# Designing a minibinder against a DUF1569 protein

The target is a DUF1569 domain-containing protein from Flavobacteriales.

Target sequence: MFIDIDLESILSYLNRLTPNTKPQWGQMNAQRMVEHLTDTMQIATGKNPQPLEIPEDRIERMLTFLDSDKPMAQNIAVPFATPEMNPVLRHDELELAIDEFVEEWLYFEEVFESEPGRTAIHPFYGPLNYEQWSRLSQKHLTHHFTQFGLVKG

Starting binder: MSPEEERLIEEFIREKGGEAAYERYLRIREEYRDDLPEFFEKLRKVLYLIVDMGFDDVDEALDILFR

Modelled complex:
């Protein structure tokens, strides 16, 4: 199932997160997960623009997944982590990382409301509009909140 | 990429993607034998797509990234 992604719903999940909340799979700690969500929103708003990372003719296959009701797959982890998969944390504590995510989520809503037709390139999905970014975010937040036991999987 | 890490990734590809994904992986690995840095750069993107973005079709992920 997918969570509702209004701010009140998102905050109800994040309020249960602690620095010591462990992932059910993978190598992220709680704060890295929140900062990862912020990183994704900054791609959507243009604060951290990213190039397309797949061949242009493959975008349609990725959009088929995005348009489906299929959740992001759970319980997949490689047996090791690389520095590129686990960057250094930006904030001194979890609460600051959560504050930043909330600011970036609100900015995401504002930017797309103020410019209807705006798109931003996702490295693996290509240029996405507001509806597509919101659908991706619904899958993505549900995935990581489930990973951290905030949502029943 | 160490030989141990490469072996673990190979096992992951076979286990999660099955024989079709495994055969594609081996074919791609051989095609890139003279450009291993490029192979591993693309392989990291495949792993990110599967692990972080939750794309569970391993054979398709390989096909998407290794054109």
């Amino acid at each position: 199932m997918f969570i509702d992604i209004d701010l009140e719903s998102i905050l109800s999940y994040l309020n249960r997160l602690t620095p010591n909340t462990k992932p059910q799979w993978g190598q992220m700690n709680a704060q890295r997960m929140v900062e990862h969500l912020t990183d994704t929103m900054q791609i959507a708003t243009g604060k951290n623009p990213q190039p397309l990372e797949i061949p242009e003719d493959r975008i349609e296959r990725m959009l088929t997944f995005l348009d489906s009701d299929k959740p992001m797959a759970q319980n997949i982890a490689v047996p090791f982590a690389t520095p590129e998969m686990n960057p250094v944390l930006r904030h001194d504590e979890l609460e600051l990382a959560i504050d930043e995510f909330v600011e970036e989520w609100l900015y995401f809503e504002e930017v797309f409301e103020s410019e209807p037709g705006r798109t931003a390139i996702h490295p693996f999905y290509g240029p996405l509009n507001y509806e597509q970014w919101s659908r991706l975010s619904q899958k993505h937040l549900t995935h990581h909140f489930t990973q951290f036991g905030l949502v029943k999987g | 990429m160490s030989p141990e890490e490469e072996r673990l990734i190979e096992e992951f590809i076979r286990e999660k993607g099955g024989e079709a994904a495994y055969e594609r992986y081996l074919r791609i690995r051989e095609e890139y034998r003279d450009d291993l840095p490029e192979f591993f750069e693309k392989l990291r993107k495949v792993l990110y797509l599967i692990v972080d973005m939750g794309f569970d079709d391993v054979d398709e992920a390989l096909d998407i990234l290794f054109r």

All structures and binding effects here are computed predictions, and experiments might show otherwise.

## Leu49Gln

Leu49Gln gives a predicted loss against the starting design, our first incumbent. Leu49, in the binder's third helix, rests against target Met62 and Phe124. Glutamine cannot be placed reliably, so its contacts are unknown, but a polar amide probably suits these hydrophobic neighbours poorly.

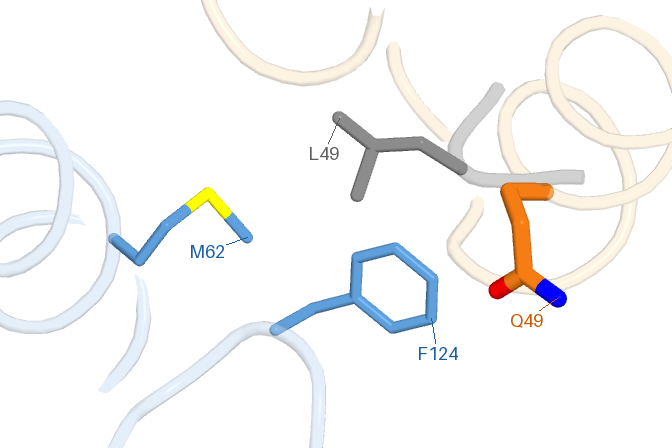
Leu49Gln beside target Met62 and Phe124, with the old side chain gray, the new one orange and target residues blue. These views use one predicted model apiece and draw its polar contacts as dashes; the text counts only contacts that most of the models share.

## Asp63Met

In the binder's fourth helix, Asp63Met leaves predicted binding essentially unchanged, so the incumbent stays. Methionine gives up a salt bridge with target Arg61 while keeping a backbone hydrogen bond to target Arg58. That charge pair appears dispensable here.

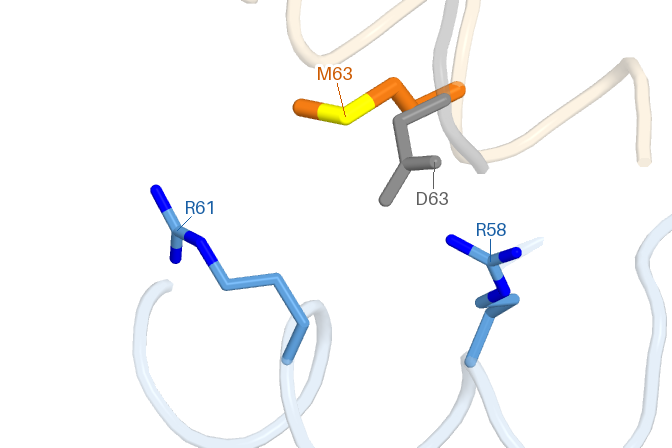
Asp63Met with target Arg58 and Arg61.

## Phe55Trp

A large predicted gain follows from Phe55Trp, and this variant becomes the incumbent. From the loop between the binder's third and fourth helices, both side chains contact target Met62 and Phe65. The larger indole may cover this hydrophobic patch more fully, outweighing lost contacts from binder Leu49 to target Met62 and binder Ile64 to target Arg58.

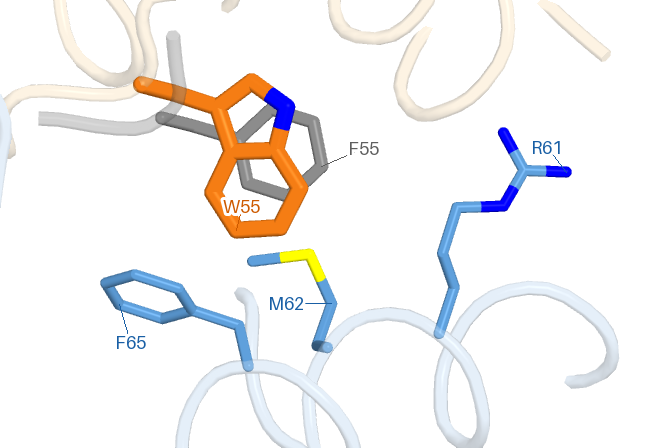
Phe55Trp with target Arg61, Met62 and Phe65.

## Glu5Arg

Reversing a charge in the binder's first helix, Glu5Arg brings a predicted loss. Glutamate lies against target Phe80, whereas arginine only grazes target Phe80, Ala81 and Thr82. Looser contact with the ring is a plausible cause, although charge could also matter.

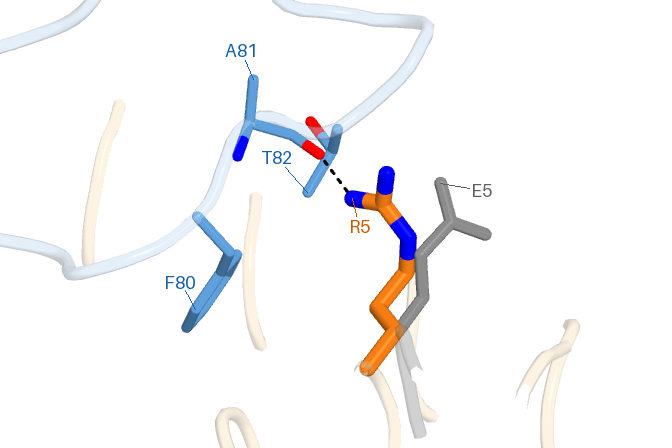
Glu5Arg near target Phe80, Ala81 and Thr82.

## Trp55Met

Trp55Met produces a large predicted loss. Methionine in this binder loop still touches target Met62 but no longer Phe65, and binder Glu60 and Ile64 stop packing against target Arg61. A flexible hydrophobic chain seems a poor replacement for a broad, rigid ring.

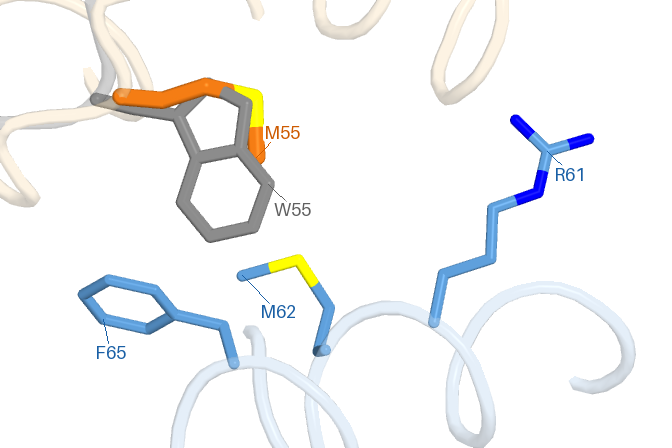
Trp55Met with target Arg61, Met62 and Phe65.

## Asp56Ile

For Asp56Ile, the prediction is a large loss. Asp56, in the same binder loop, sits against target Ala73, while the isoleucine's placement is too uncertain for contacts to explain the result. One possibility is that a branched side chain disfavors a loop shape that aspartate permits.

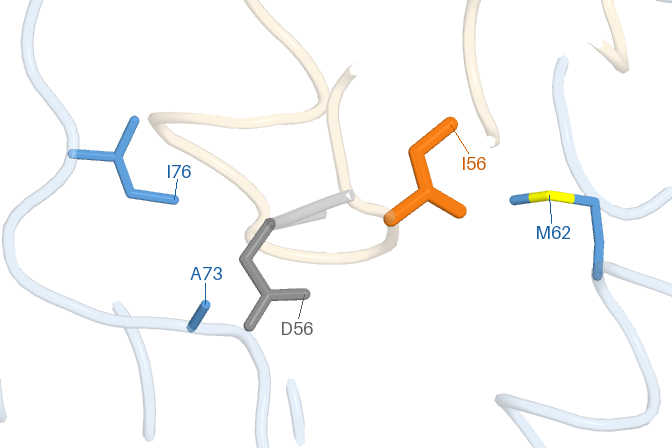
Asp56Ile overlaid on the incumbent's pose, with target Met62, Ala73 and Ile76.

## Val51Thr

Val51Thr, in the binder's third helix, carries a large predicted loss. Valine only brushes target Ile76, Val78 and His143. Threonine packs against Ile76, but binder Ile50 loses its own contact with that residue. Because the substitution trades a methyl for a hydroxyl at similar size, the cost may come from polarity in largely nonpolar surroundings.

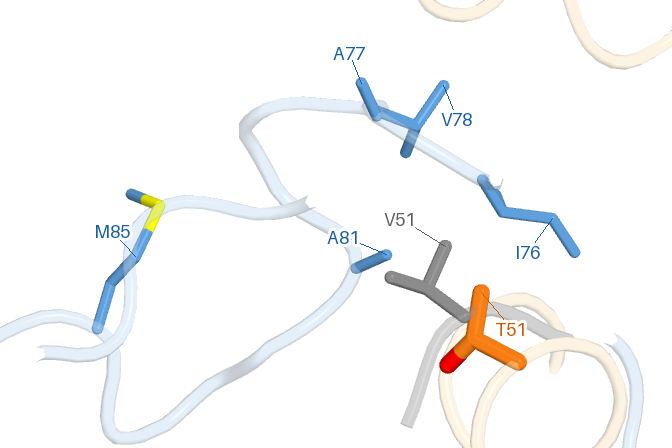
Val51Thr among target Ile76, Ala77, Val78, Ala81 and Met85.

## Leu8Met

Predicted binding holds about level with Leu8Met, and the incumbent keeps leucine. In the binder's first helix, either residue lies against target Pro79 and Phe80, consistent with two similarly sized hydrophobic chains doing the same job.

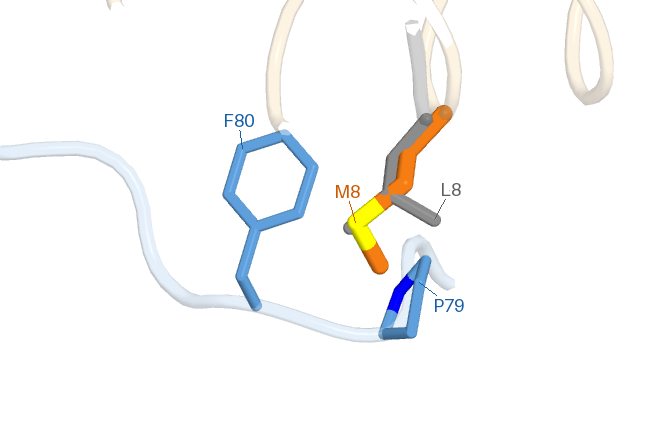
Leu8Met beside target Pro79 and Phe80.

## Ile64Gln

The Ile64Gln variant shows a large predicted loss. From the binder's fourth helix, isoleucine nestles among target Ile54, Arg58, Arg61 and Met62. Glutamine retains only Arg58 and forms a hydrogen bond to its backbone. That bond apparently cannot repay the lost nonpolar packing, to which even arginines can contribute through their hydrocarbon stems.

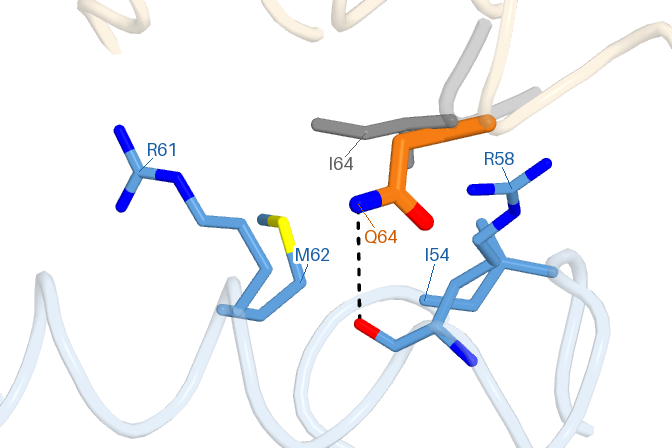
Ile64Gln among target Ile54, Arg58, Arg61 and Met62.

## Leu8Trp

Enlarging this first-helix residue through Leu8Trp leads to a predicted loss. Tryptophan keeps target Pro79 and Phe80 as partners and adds Val78, while binder Lys45 loses touch with target Phe124. The bulky ring may shift how the binder sits, so an added contact need not help.

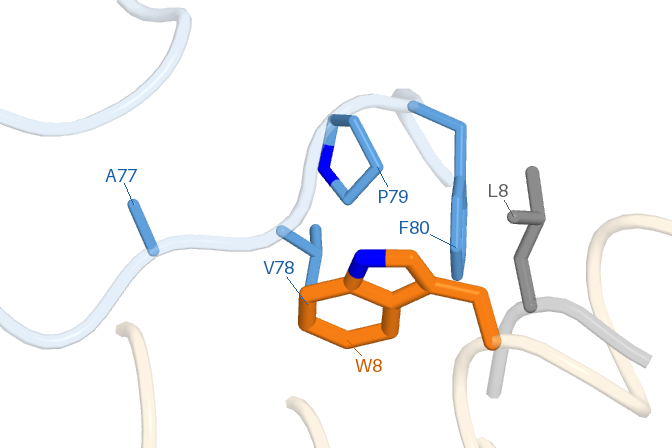
Leu8Trp alongside target Ala77, Val78, Pro79 and Phe80.

## Trp55Tyr

With Trp55Tyr comes a large predicted loss. Tyrosine still reaches target Met62 and Phe65 from the loop, but binder Met53 parts from target Phe124, and binder Ile64 from target Met62. Phenylalanine, methionine and tyrosine all trail tryptophan, suggesting that the indole's size and shape matter beyond simply being aromatic or hydrophobic.

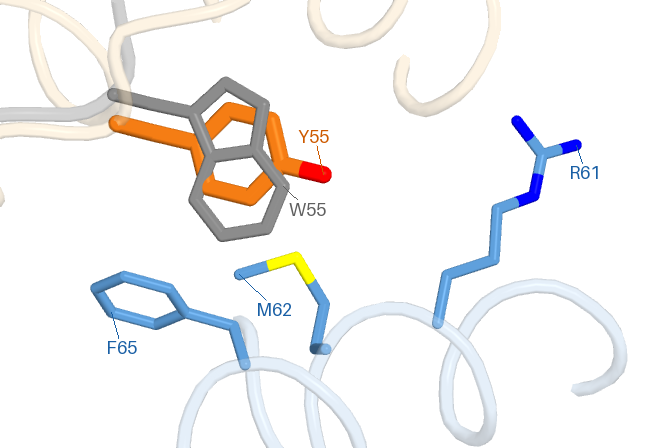
Trp55Tyr with target Arg61, Met62 and Phe65.

## Lys45Thr

Lys45Thr results in a large predicted loss. Lysine extends from the binder's third helix to touch target Phe124 and form a salt bridge with target Glu53. The short, neutral threonine keeps only Phe124. Losing the charge pair is a likely cause, though other contacts also disappear, including binder Glu5 with target Phe80.

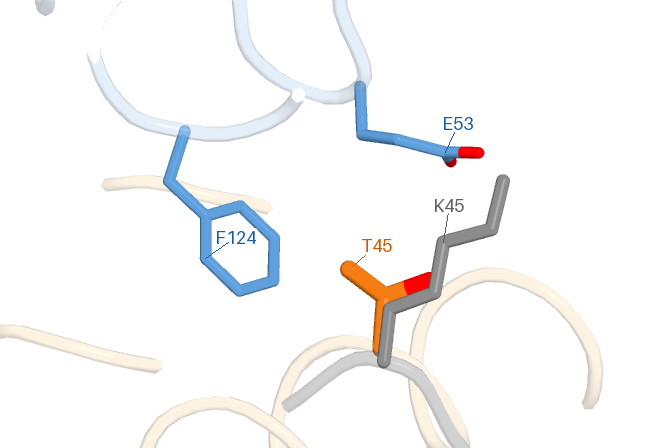
Lys45Thr with target Glu53 and Phe124.

## Leu8Val

Neither a gain nor a loss is predicted for Leu8Val, so leucine remains. Valine preserves the first helix's contacts with target Pro79 and Phe80. This site seems to accept modestly sized hydrophobic residues interchangeably, with tryptophan beyond its limit.

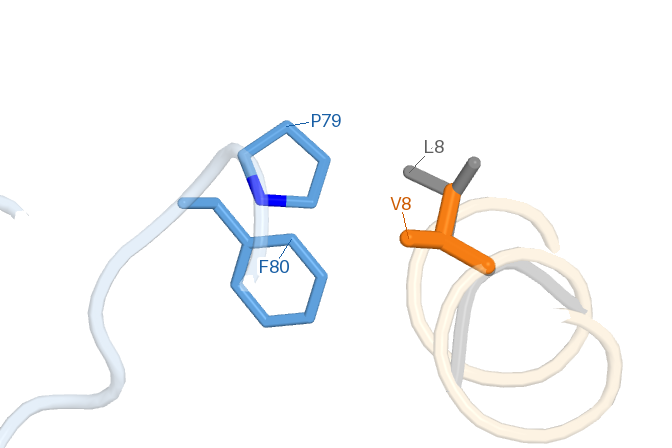
Leu8Val beside target Pro79 and Phe80.

## Gly54Leu

A large predicted loss accompanies Gly54Leu. The binder loop keeps its main-chain hydrogen bond to the backbone of target Ala73, and leucine adds contacts with target Met72 and His143. These local contacts do not explain the loss. Glycine may allow a backbone bend or close approach that becomes strained with leucine.

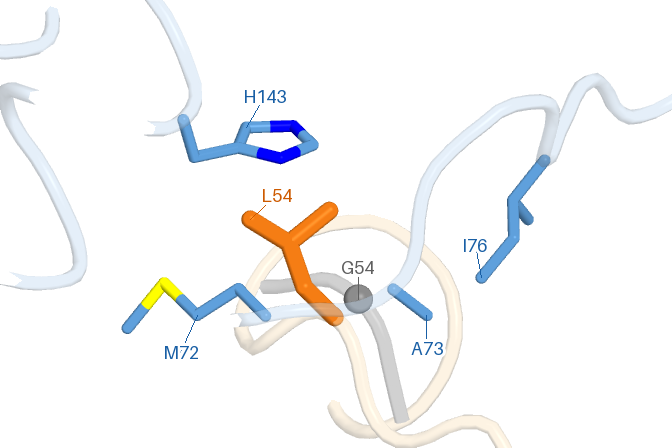
Gly54Leu among target Met72, Ala73, Ile76 and His143.

## Ile9Arg

In the binder's first helix, Ile9Arg yields a predicted loss. Both residues touch target Phe80, so the difference may lie in the quality of that contact, with a compact hydrocarbon suiting the ring better here than a long, charged chain.

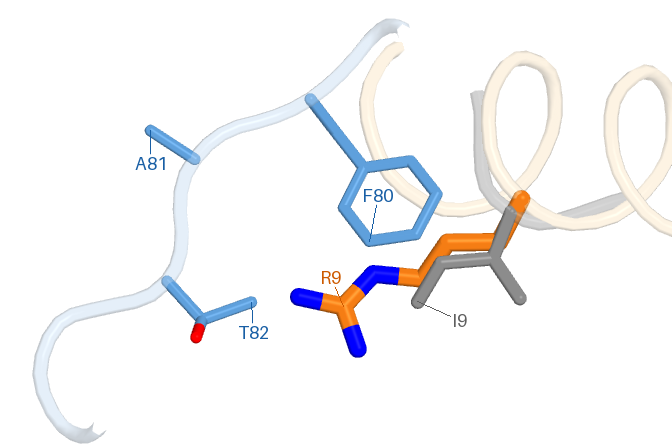
Ile9Arg near target Phe80, Ala81 and Thr82.

## Ile64Leu

Ile64Leu gives a predicted gain, making this variant the incumbent. Leucine in the fourth helix keeps target Ile54 and Arg58 but releases Arg61 and Met62. Elsewhere, binder Phe12, Met53 and Leu65 gain contacts with target Ala77, His140 and Phe124, respectively, while binder Lys45 leaves Phe124 and binder Asp63 loses its hydrogen bond to Arg58. Different branching may let the whole interface settle better, and leucine's greater preference for helices could also help.

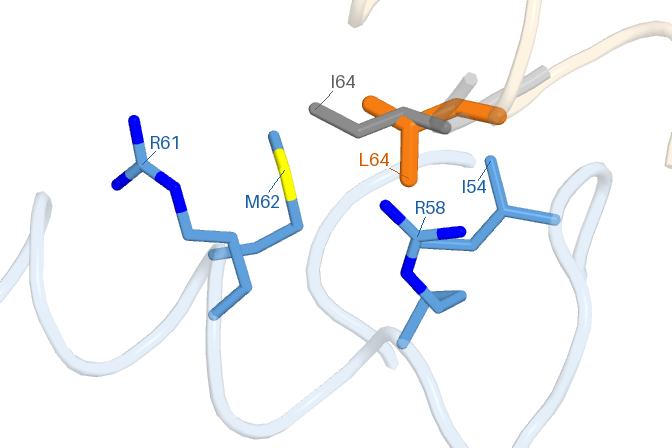
Ile64Leu among target Ile54, Arg58, Arg61 and Met62.

## The final design

The best design carries Phe55Trp and Ile64Leu. It shows a large predicted gain over the start, and its interface is modelled with confidence.

Final binder: MSPEEERLIEEFIREKGGEAAYERYLRIREEYRDDLPEFFEKLRKVLYLIVDMGWDDVDEALDLLFR

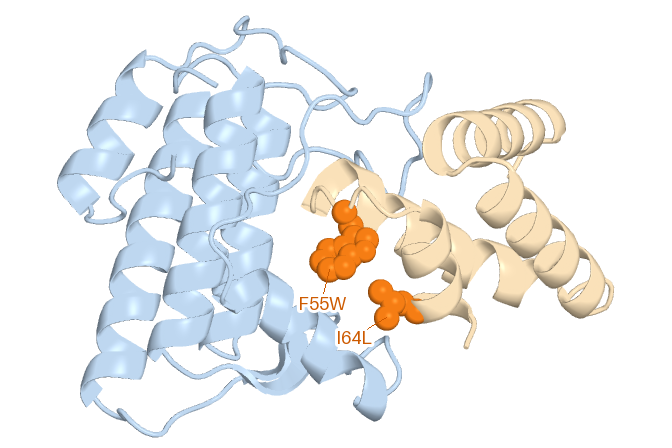
The final complex, with the target pale blue, the binder pale orange and the Phe55Trp and Ile64Leu side chains as orange spheres.

## What this target wants from a binder

The predictions favor well-fitted hydrophobic side chains: tryptophan at binder position 55 against target Met62 and Phe65, and leucine at 64 against target Ile54 and Arg58. In the third helix, they favor keeping binder Leu49 and Val51 nonpolar and Lys45 paired with target Glu53. Binder Gly54 and Asp56 are best retained beside target Ala73. Around target Phe80, the preferred binder residues are Glu5, Ile9 and leucine, methionine or valine at 8.

On the binder, the predictions disfavor glutamine at 49 or 64, threonine at 45 or 51, branched hydrophobic residues at 54 or 56, smaller side chains at 55, arginine at 5 or 9, and tryptophan at 8. Position 63, which tolerates methionine, appears less demanding.